# Recognition of a putative transcriptional regulator by a designed nanobody

The starting design is a 125-residue nanobody (VHH) that sits against helices and adjoining loops of a putative transcriptional regulator from Hyphomicrobiales, mainly through CDR3. All structures and effects described here are predictions from models, and none has been checked by experiment.

Target sequence, possibly a single domain: MADHDWEADPRPFSECLKAWVAERGWTRNQAAAELRVPRSTYDKWCDGGKCDREASLRRLMTLIDRAGP

Starting nanobody: EVQLLESGGGLVQPGGSLRLSCAASGRTSSIYRIGWFRQAPGKGREFVATIVWDGDNTYYGDSVKGRFTISRDNSKNTAYLQMNSLRAEDTAVYYCAALVNPRYLIRKDEHYAYWGQGTQVTVSS

Computed backbone of the complex, before any changes:
Amino acid sequence: MADHDWEADPRPFSECLKAWVAERGWTRNQAAAELRVPRSTYDKWCDGGKCDREASLRRLMTLIDRAGP
Amino acid sequence: EVQLLESGGGLVQPGGSLRLSCAASGRTSSIYRIGWFRQAPGKGREFVATIVWDGDNTYYGDSVKGRFTISRDNSKNTAYLQMNSLRAEDTAVYYCAALVNPRYLIRKDEHYAYWGQGTQVTVSS
Repeated sequence: MADHDWEADPRPFSECLKAWVAERGWTRNQAAAELRVPRSTYDKWCDGGKCDREASLRRLMTLIDRAGP
Repeated sequence: EVQLLESGGGLVQPGGSLRLSCAASGRTSSIYRIGWFRQAPGKGREFVATIVWDGDNTYYGDSVKGRFTISRDNSKNTAYLQMNSLRAEDTAVYYCAALVNPRYLIRKDEHYAYWGQGTQVTVSS
């Protein structure tokens, strides 16, 4: 059941993001499209680069998990 | 809506092979992925494999990696599960299912919207 609290997850954002994407089977191109960011921005986040939207994205990831069927 | 029909099940000896087919009809453009699940008597449904409908991206359950291969043929609206090196523990009813929402989890049966009726695979000496 997709009920994880990504806001409380102590891992670095890059690890949380990659795990969340992997649960959906998305390629990096798909992930960038679904998150509505350029591919290069998404790649930077996956590689540990700074994400100024980290808190809001962790919240979004949690809400999407909880909105499942 | 989407209709799915499995075929190719049967009785096979350990070490043998079978190929299952999953024929899709209806609004097949709505399909994001096809998945195979299986259910042995008295057990829950177990994820077996999944393939994106319009590409080659695949994932497998740990118990079948290296022995089973999922594939598709777009010209026939059909996905396939090639099962090799079959074991007694592979005995189950095999279901194909369609995932429509790309935000849903690819390994969770509850997230697949459409289901076939199942085909029995029995591995016995």

Numbering is sequential along each chain and follows no antibody scheme. Target residues are identified as such, and all others belong to the nanobody.

In CDR3, Pro102, Arg103 and Ile106 form backbone hydrogen bonds with target Trp26, Arg24 and Glu23, respectively. Arg103 also lies against target Trp26 and Ile64 and forms a salt bridge with target Glu34. Leu105 meets target Ala2, Glu23 and Arg24, while Tyr104 and His111 rest on the target's C-terminal end. From CDR1, Tyr32 hydrogen-bonds to target Gln30, and from CDR2, Tyr59 covers target Gly25.

## 1. Position 33

The p.Arg33Ser mutant is strongly disfavored by the calculation. Arg33 in CDR1 only grazes target Gly25, yet with serine the complex cannot be modelled reliably. So slight a contact does not explain so large a loss. The starting design remains the running best.

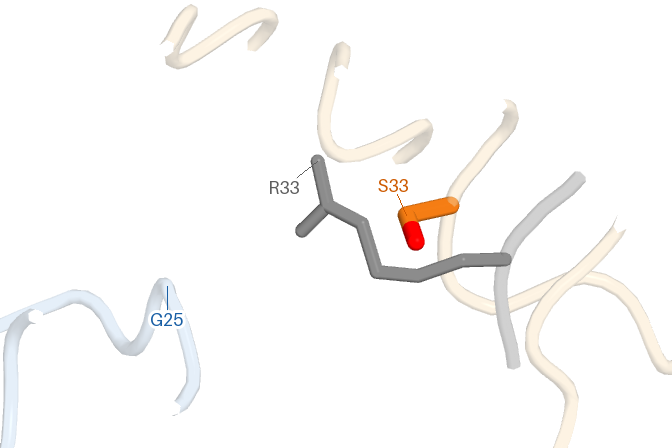
The p.Arg33Ser change beside target Gly25, with the old side chain in gray, the new one in orange and the target in blue. Only one of the repeated predictions is pictured each time, with dashes for its possible hydrogen bonds; a bond that most other predictions lack is treated as absent in the text.

## 2. Position 52

With p.Val52Gln, predicted binding is essentially unchanged. Val52 in CDR2 has no lasting contact, whereas the longer, polar glutamine hydrogen-bonds to target Gln30. Tyr32 loses its bond to that same residue, so gain and loss may cancel. The running best stays as it is.

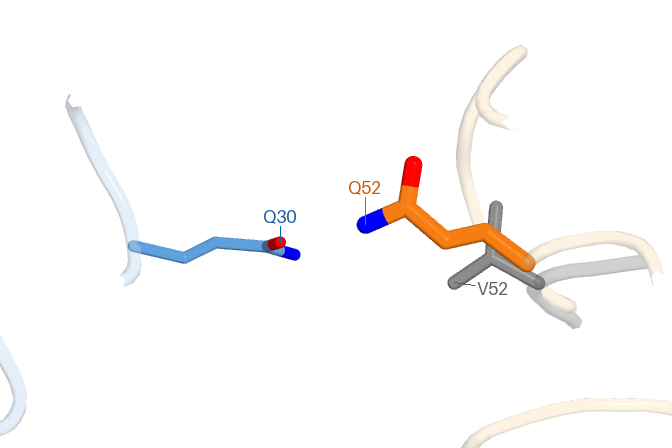
The p.Val52Gln change with target Gln30.

## 3. Position 57

The p.Asn57Ile change leaves the modelled interaction about as strong as before. Asn57 in CDR2 brushes target Gly25, while isoleucine settles against target Thr27. Threonine's methyl group is a reasonable partner for a branched hydrocarbon, but this contact alone brings no clear advantage, and the mutant is set aside.

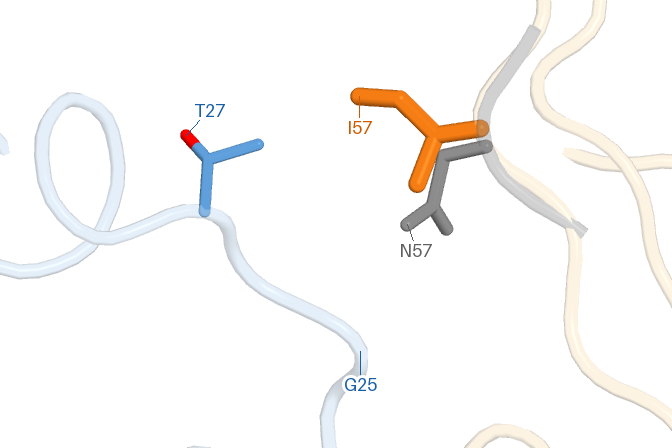
The p.Asn57Ile change with target Gly25 and Thr27.

## 4. Position 104

The p.Tyr104Gln change is expected to reduce affinity and is dropped. Tyrosine lies against target Gly68 and Pro69, and with glutamine the nanobody's placement becomes uncertain. Aromatic rings pair well with proline, and a flexible amide probably cannot supply the same broad surface.

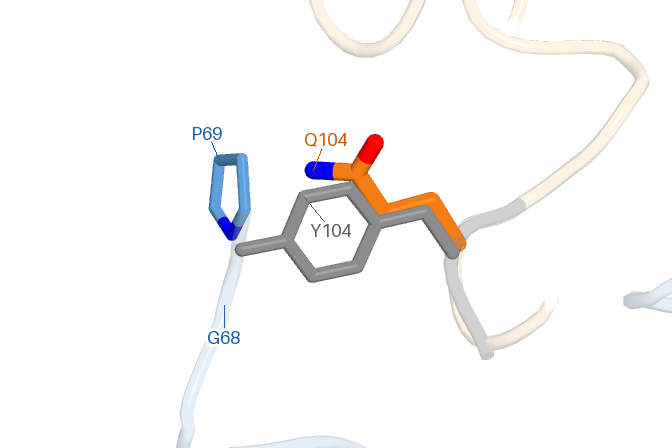
The p.Tyr104Gln change beside target Gly68 and Pro69.

## 5. Positions 57 and 103

For p.Asn57Lys/p.Arg103Gln, predicted binding is greatly reduced, and neither change is kept. No dependable arrangement of the complex emerges. Asn57 has only a marginal contact to lose, whereas Arg103 spans target Trp26 and Ile64 and pairs with target Glu34. Neutral glutamine cannot form that salt bridge, a plausible cause, although the lysine may also contribute.

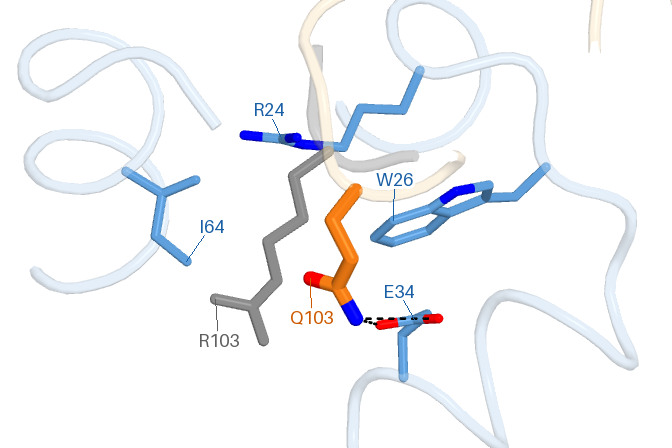
The p.Arg103Gln change among target Arg24, Trp26, Glu34 and Ile64.

## 6. Positions 52 and 57

The combination p.Val52Gln/p.Asn57Ile is favored by the calculation and becomes the running best. In place of residues with little or no contact, Gln52 hydrogen-bonds to target Gln30 and Ile57 rests on target Thr27. This time Tyr32 keeps its own bond to target Gln30, which may help explain why two individually neutral changes are useful together.

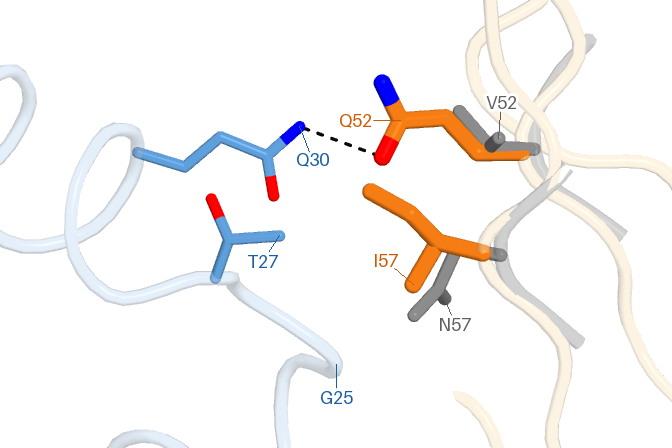
The p.Val52Gln/p.Asn57Ile changes with target Gly25, Thr27 and Gln30.

## 7. Positions 32 and 103

With p.Tyr32Leu/p.Arg103Tyr, the modelled interaction gets much weaker, and the mutant is discarded. Leu32 has no hydroxyl to offer target Gln30 and loses contact. Tyr103 preserves the backbone bond to target Arg24 and the packing against target Trp26 and Ile64, but meets target Glu34 through packing and a hydrogen bond instead of a salt bridge. Either change, or both, could be responsible.

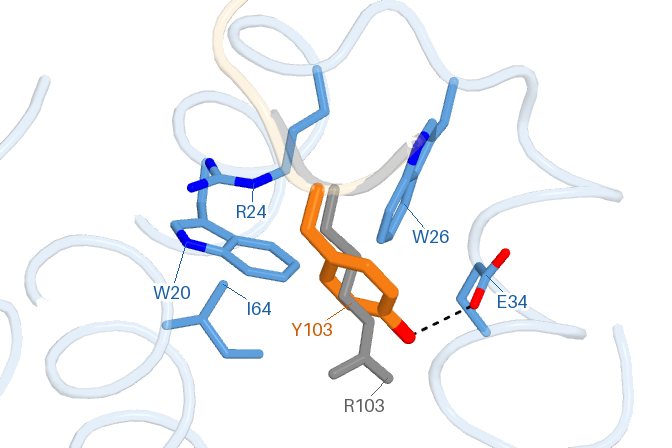
The p.Arg103Tyr change among target Trp20, Arg24, Trp26, Glu34 and Ile64.

## 8. Position 106

The p.Ile106Thr change is expected to reduce affinity sharply and is not retained. Ile106 bonds backbone to backbone with target Glu23 and fits against target Arg24 and Gly25. Threonine could in principle make the same backbone bond, yet the mutant finds no reliable placement. This suggests that isoleucine's larger nonpolar side chain helps seat the loop.

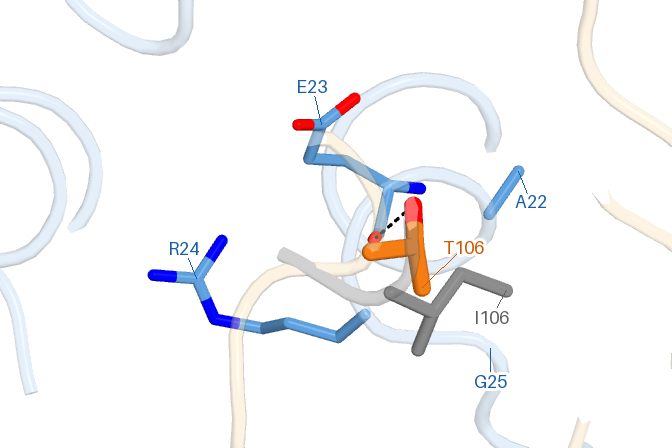
The p.Ile106Thr change beside target Ala22, Glu23, Arg24 and Gly25.

## 9. Positions 29 and 111

The p.Ser29Ala/p.His111Gly mutant is heavily disfavored by the calculation, so the running best stands. Position 29 has no persistent contact in either form, while Gly111 gives up histidine's contact with target Pro69. The nanobody shifts, separating Ile57 from target Thr27 and breaking a hydrogen bond that Arg33 makes to the backbone of target Gly25 in the running best. Glycine may loosen CDR3, though its effect is not isolated.

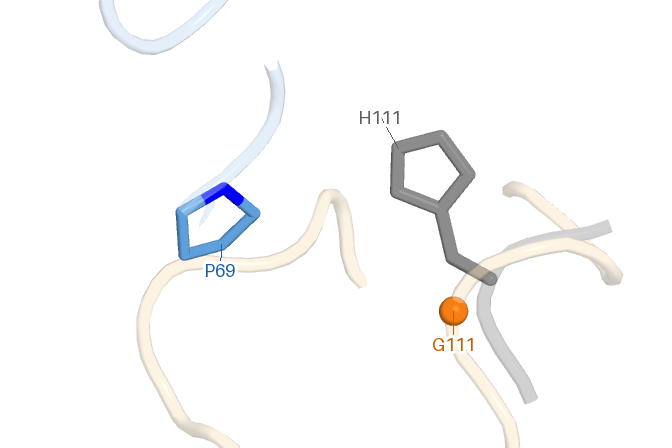
The p.His111Gly change with target Pro69.

## 10. Positions 105, 106 and 107

In p.Leu105Arg/p.Ile106Ser/p.Arg107Phe, predicted binding is severely reduced, and all three changes are dropped. Beforehand, Leu105 contacts target Met1, Ala2 and Glu23, Ile106 lies along target Arg24 and Gly25, and Arg107 skims target Ala22 and Glu23. The mutant's contacts cannot be assigned with confidence. A small polar residue at 106 recalls mutant 8, but the flanking changes may matter too.

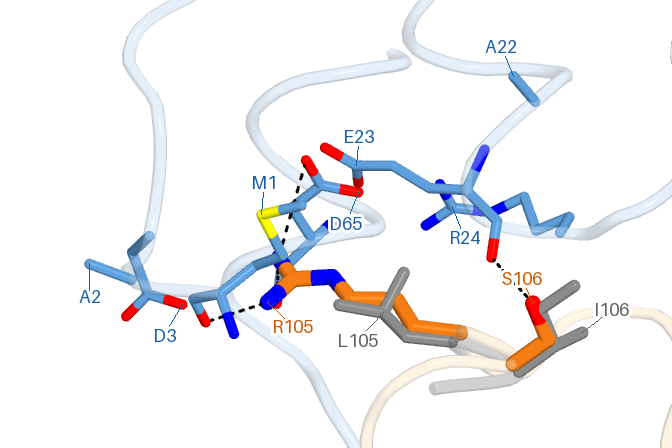
The p.Leu105Arg/p.Ile106Ser changes with target residues including Met1, Ala2, Glu23 and Arg24.

## 11. Position 105

The p.Leu105Lys change is expected to enhance affinity and joins the running best. Leucine's contacts with target Met1 and Ala2 disappear, but lysine still lies against target Glu23 and adds a salt bridge to it. Lysine appears to suit this site because its hydrocarbon stem preserves packing while its charged tip complements the carboxylate.

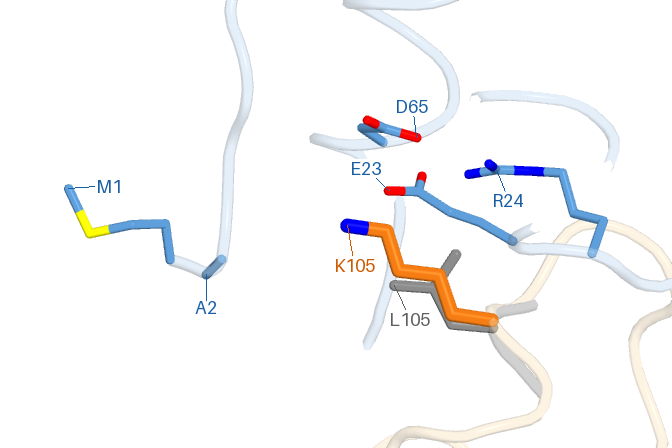
The p.Leu105Lys change among target Met1, Ala2, Glu23, Arg24 and Asp65.

## 12. Positions 32 and 59

The p.Tyr32Thr/p.Tyr59Asn mutant is neither favored nor disfavored by the calculation and is not adopted. Thr32 loses the hydrogen bond to target Gln30. Tyr59 covers target Gly25 and bonds to its backbone in the running best, whereas Asn59 hardly reaches it. These losses have surprisingly little effect, suggesting that neither tyrosine is indispensable here.

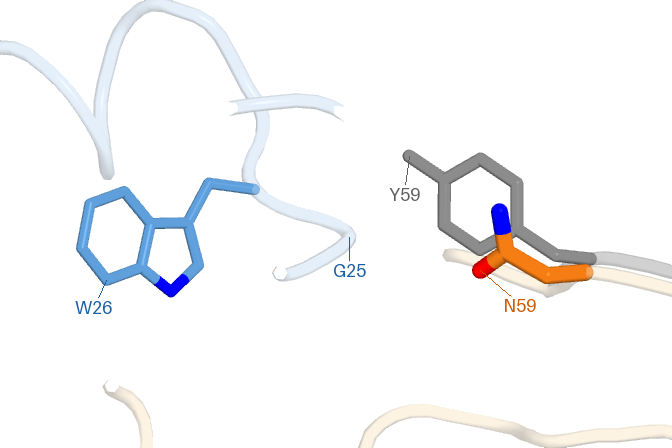
The p.Tyr59Asn change beside target Gly25 and Trp26.

## 13. Positions 102, 105 and 106

With p.Pro102Leu/p.Lys105Trp/p.Ile106Phe, the modelled interaction gets far weaker, and the running best is retained. The original residues provide backbone bonds to target Trp26 and Glu23 and the salt bridge to the latter. The mutant has no well-defined placement. Lost charge and crowding by larger side chains are both plausible causes, but they cannot be separated.

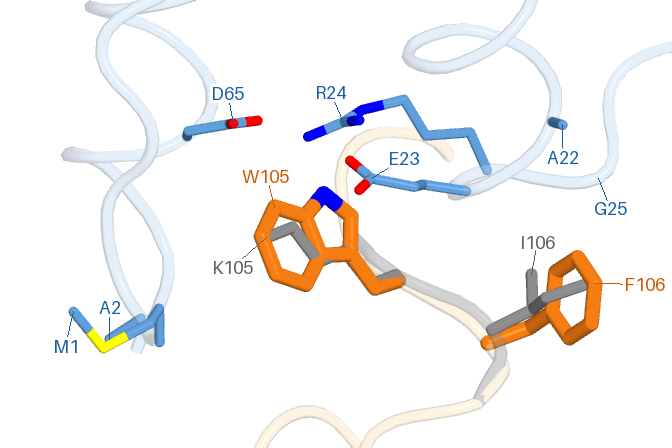
The p.Lys105Trp/p.Ile106Phe changes, superimposed on the earlier design's pose, with target residues including Glu23, Arg24, Gly25 and Asp65.

## 14. Positions 32, 59 and 104

For p.Tyr32Leu/p.Tyr59Leu/p.Tyr104Asp, predicted binding is much reduced, and the mutant is abandoned. The leucines lose the contacts with target Gln30 and Gly25. Asp104 trades the ring's packing against target Gly68 and Pro69 for glancing contacts with target Glu23, Arg24 and Pro69. A new contact between Pro102 and target Glu34 does not compensate. Mutants 4 and 12 point toward position 104 as a cause, without excluding the leucines.

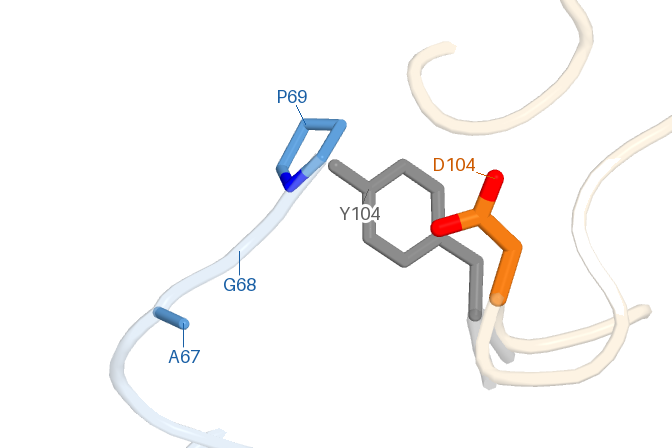
The p.Tyr104Asp change beside target Ala67, Gly68 and Pro69.

## 15. Position 102

The p.Pro102Arg change is expected to leave affinity about the same, and the running best stays. The backbone bond to target Trp26 survives the exchange of side chains. Elsewhere, Tyr32 gains hydrogen bonds to the backbone of target Arg24 and Gly25, while Ile57 leaves target Thr27 and Arg103 leaves target Trp26. These rearrangements may offset one another.

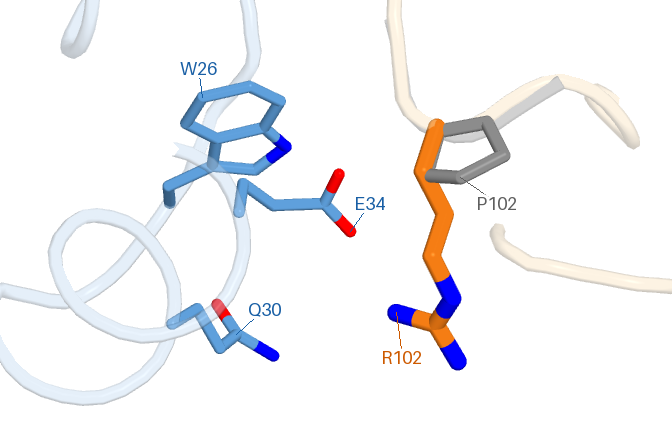
The p.Pro102Arg change with target Trp26, Gln30 and Glu34.

## 16. Positions 59, 102 and 103

The p.Tyr59Trp/p.Pro102Asn/p.Arg103Pro mutant is strongly disfavored by the calculation and goes no further. The replaced residues engage target Arg24, Gly25, Trp26, Glu34 and Ile64, and without them no convincing complex is obtained. Proline at 103 is a likely contributor, since it lacks a backbone NH as well as arginine's reach and charge, but the other changes may share responsibility.

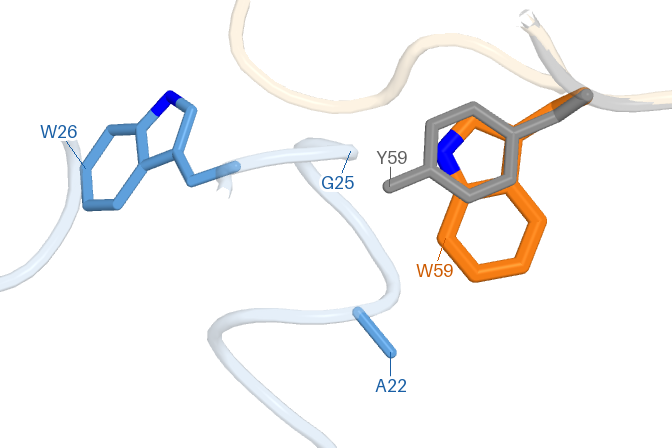
The p.Tyr59Trp change, superimposed on the earlier design's pose, with target Ala22, Gly25 and Trp26.

## 17. Position 110

After p.Glu110Asp, predicted binding is practically unchanged. Both acids make only faint contact with target Pro69, so shortening this peripheral side chain while keeping its charge probably alters little. The change is not carried forward.

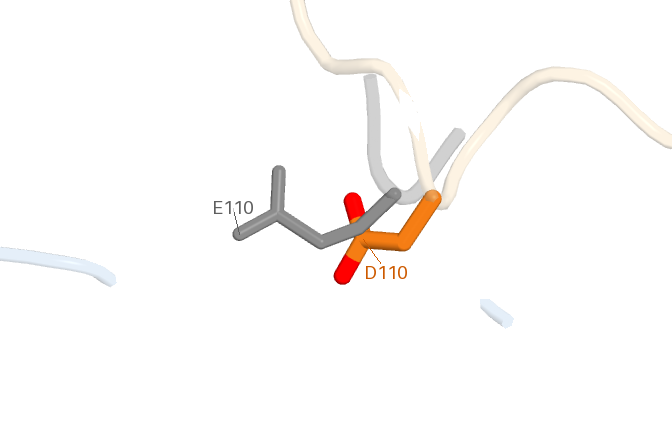
The p.Glu110Asp change, with no target residue near enough to be drawn.

## 18. Positions 102, 103 and 110

With p.Pro102Arg/p.Arg103Trp/p.Glu110Arg, the modelled interaction gets stronger, and all three changes enter the running best. Trp103 keeps the backbone bond to target Arg24 and extends the packing from target Trp26 and Ile64 to target Trp20 and Glu34. A hydrogen bond to target Glu34 replaces the salt bridge. Arg102 retains the backbone bond to target Trp26, and Arg110 only brushes target Asp3 and Pro69.

As in mutant 15, Tyr32 gains bonds to the target backbone and Ile57 leaves target Thr27. The indole, offering a broad surface and an NH donor, is an attractive explanation for the gain, but it is never examined alone, so the credit belongs to the combination.

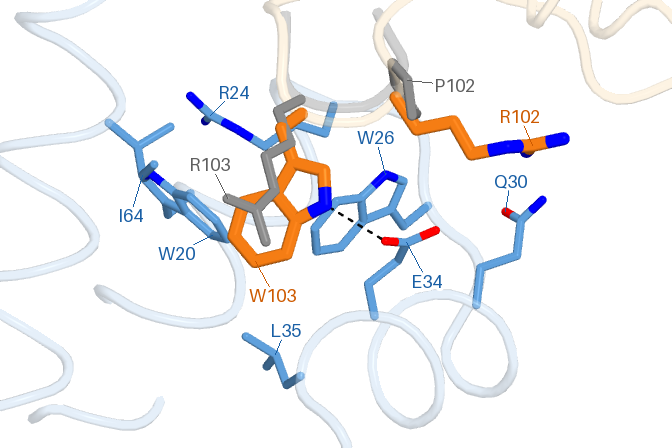
The p.Pro102Arg/p.Arg103Trp changes with target residues including Trp20, Arg24, Trp26, Glu34 and Ile64.

## The final design

Mutant 18 is the best design overall. It carries p.Val52Gln/p.Asn57Ile/p.Pro102Arg/p.Arg103Trp/p.Leu105Lys/p.Glu110Arg. Its predicted binding is greatly improved over the start, and its interface is modelled with confidence.

Final nanobody: EVQLLESGGGLVQPGGSLRLSCAASGRTSSIYRIGWFRQAPGKGREFVATIQWDGDITYYGDSVKGRFTISRDNSKNTAYLQMNSLRAEDTAVYYCAALVNRWYKIRKDRHYAYWGQGTQVTVSS

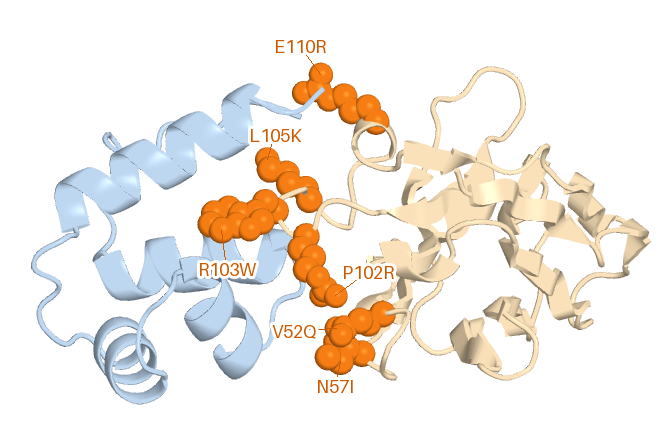
The whole final complex, with the target in pale blue, the nanobody in pale orange and side chains that differ from the start as orange spheres.

## What the target asks of a binder

The predictions favor a CDR3 that follows target Glu23 to Trp26 with backbone hydrogen bonds from positions 102, 103 and 106. Position 102 accepts proline or arginine. Position 103 suits a large side chain that covers target Trp26 and Ile64 while donating a hydrogen bond to target Glu34: arginine, or tryptophan alongside Arg102 and Arg110. Such contacts are no guarantee, since tyrosine makes them in a disfavored double mutant.

Lysine is preferred to leucine at 105, where it pairs with target Glu23 and, in the final design, target Asp65. The calculations also favor keeping nonpolar Ile106, with the rings of Tyr104 and His111 against target Pro69. Outside CDR3, they support Arg33 at the backbone of target Gly25, and Gln52 at target Gln30, introduced together with Ile57.

The clearest changes to avoid are serine at 33, glutamine at 104 and threonine at 106, each expected to reduce affinity on its own. Glutamine or proline at 103, aspartate at 104, bulky aromatics at 105 and 106, and glycine at 111 also warrant caution, although they are seen only in disfavored combinations.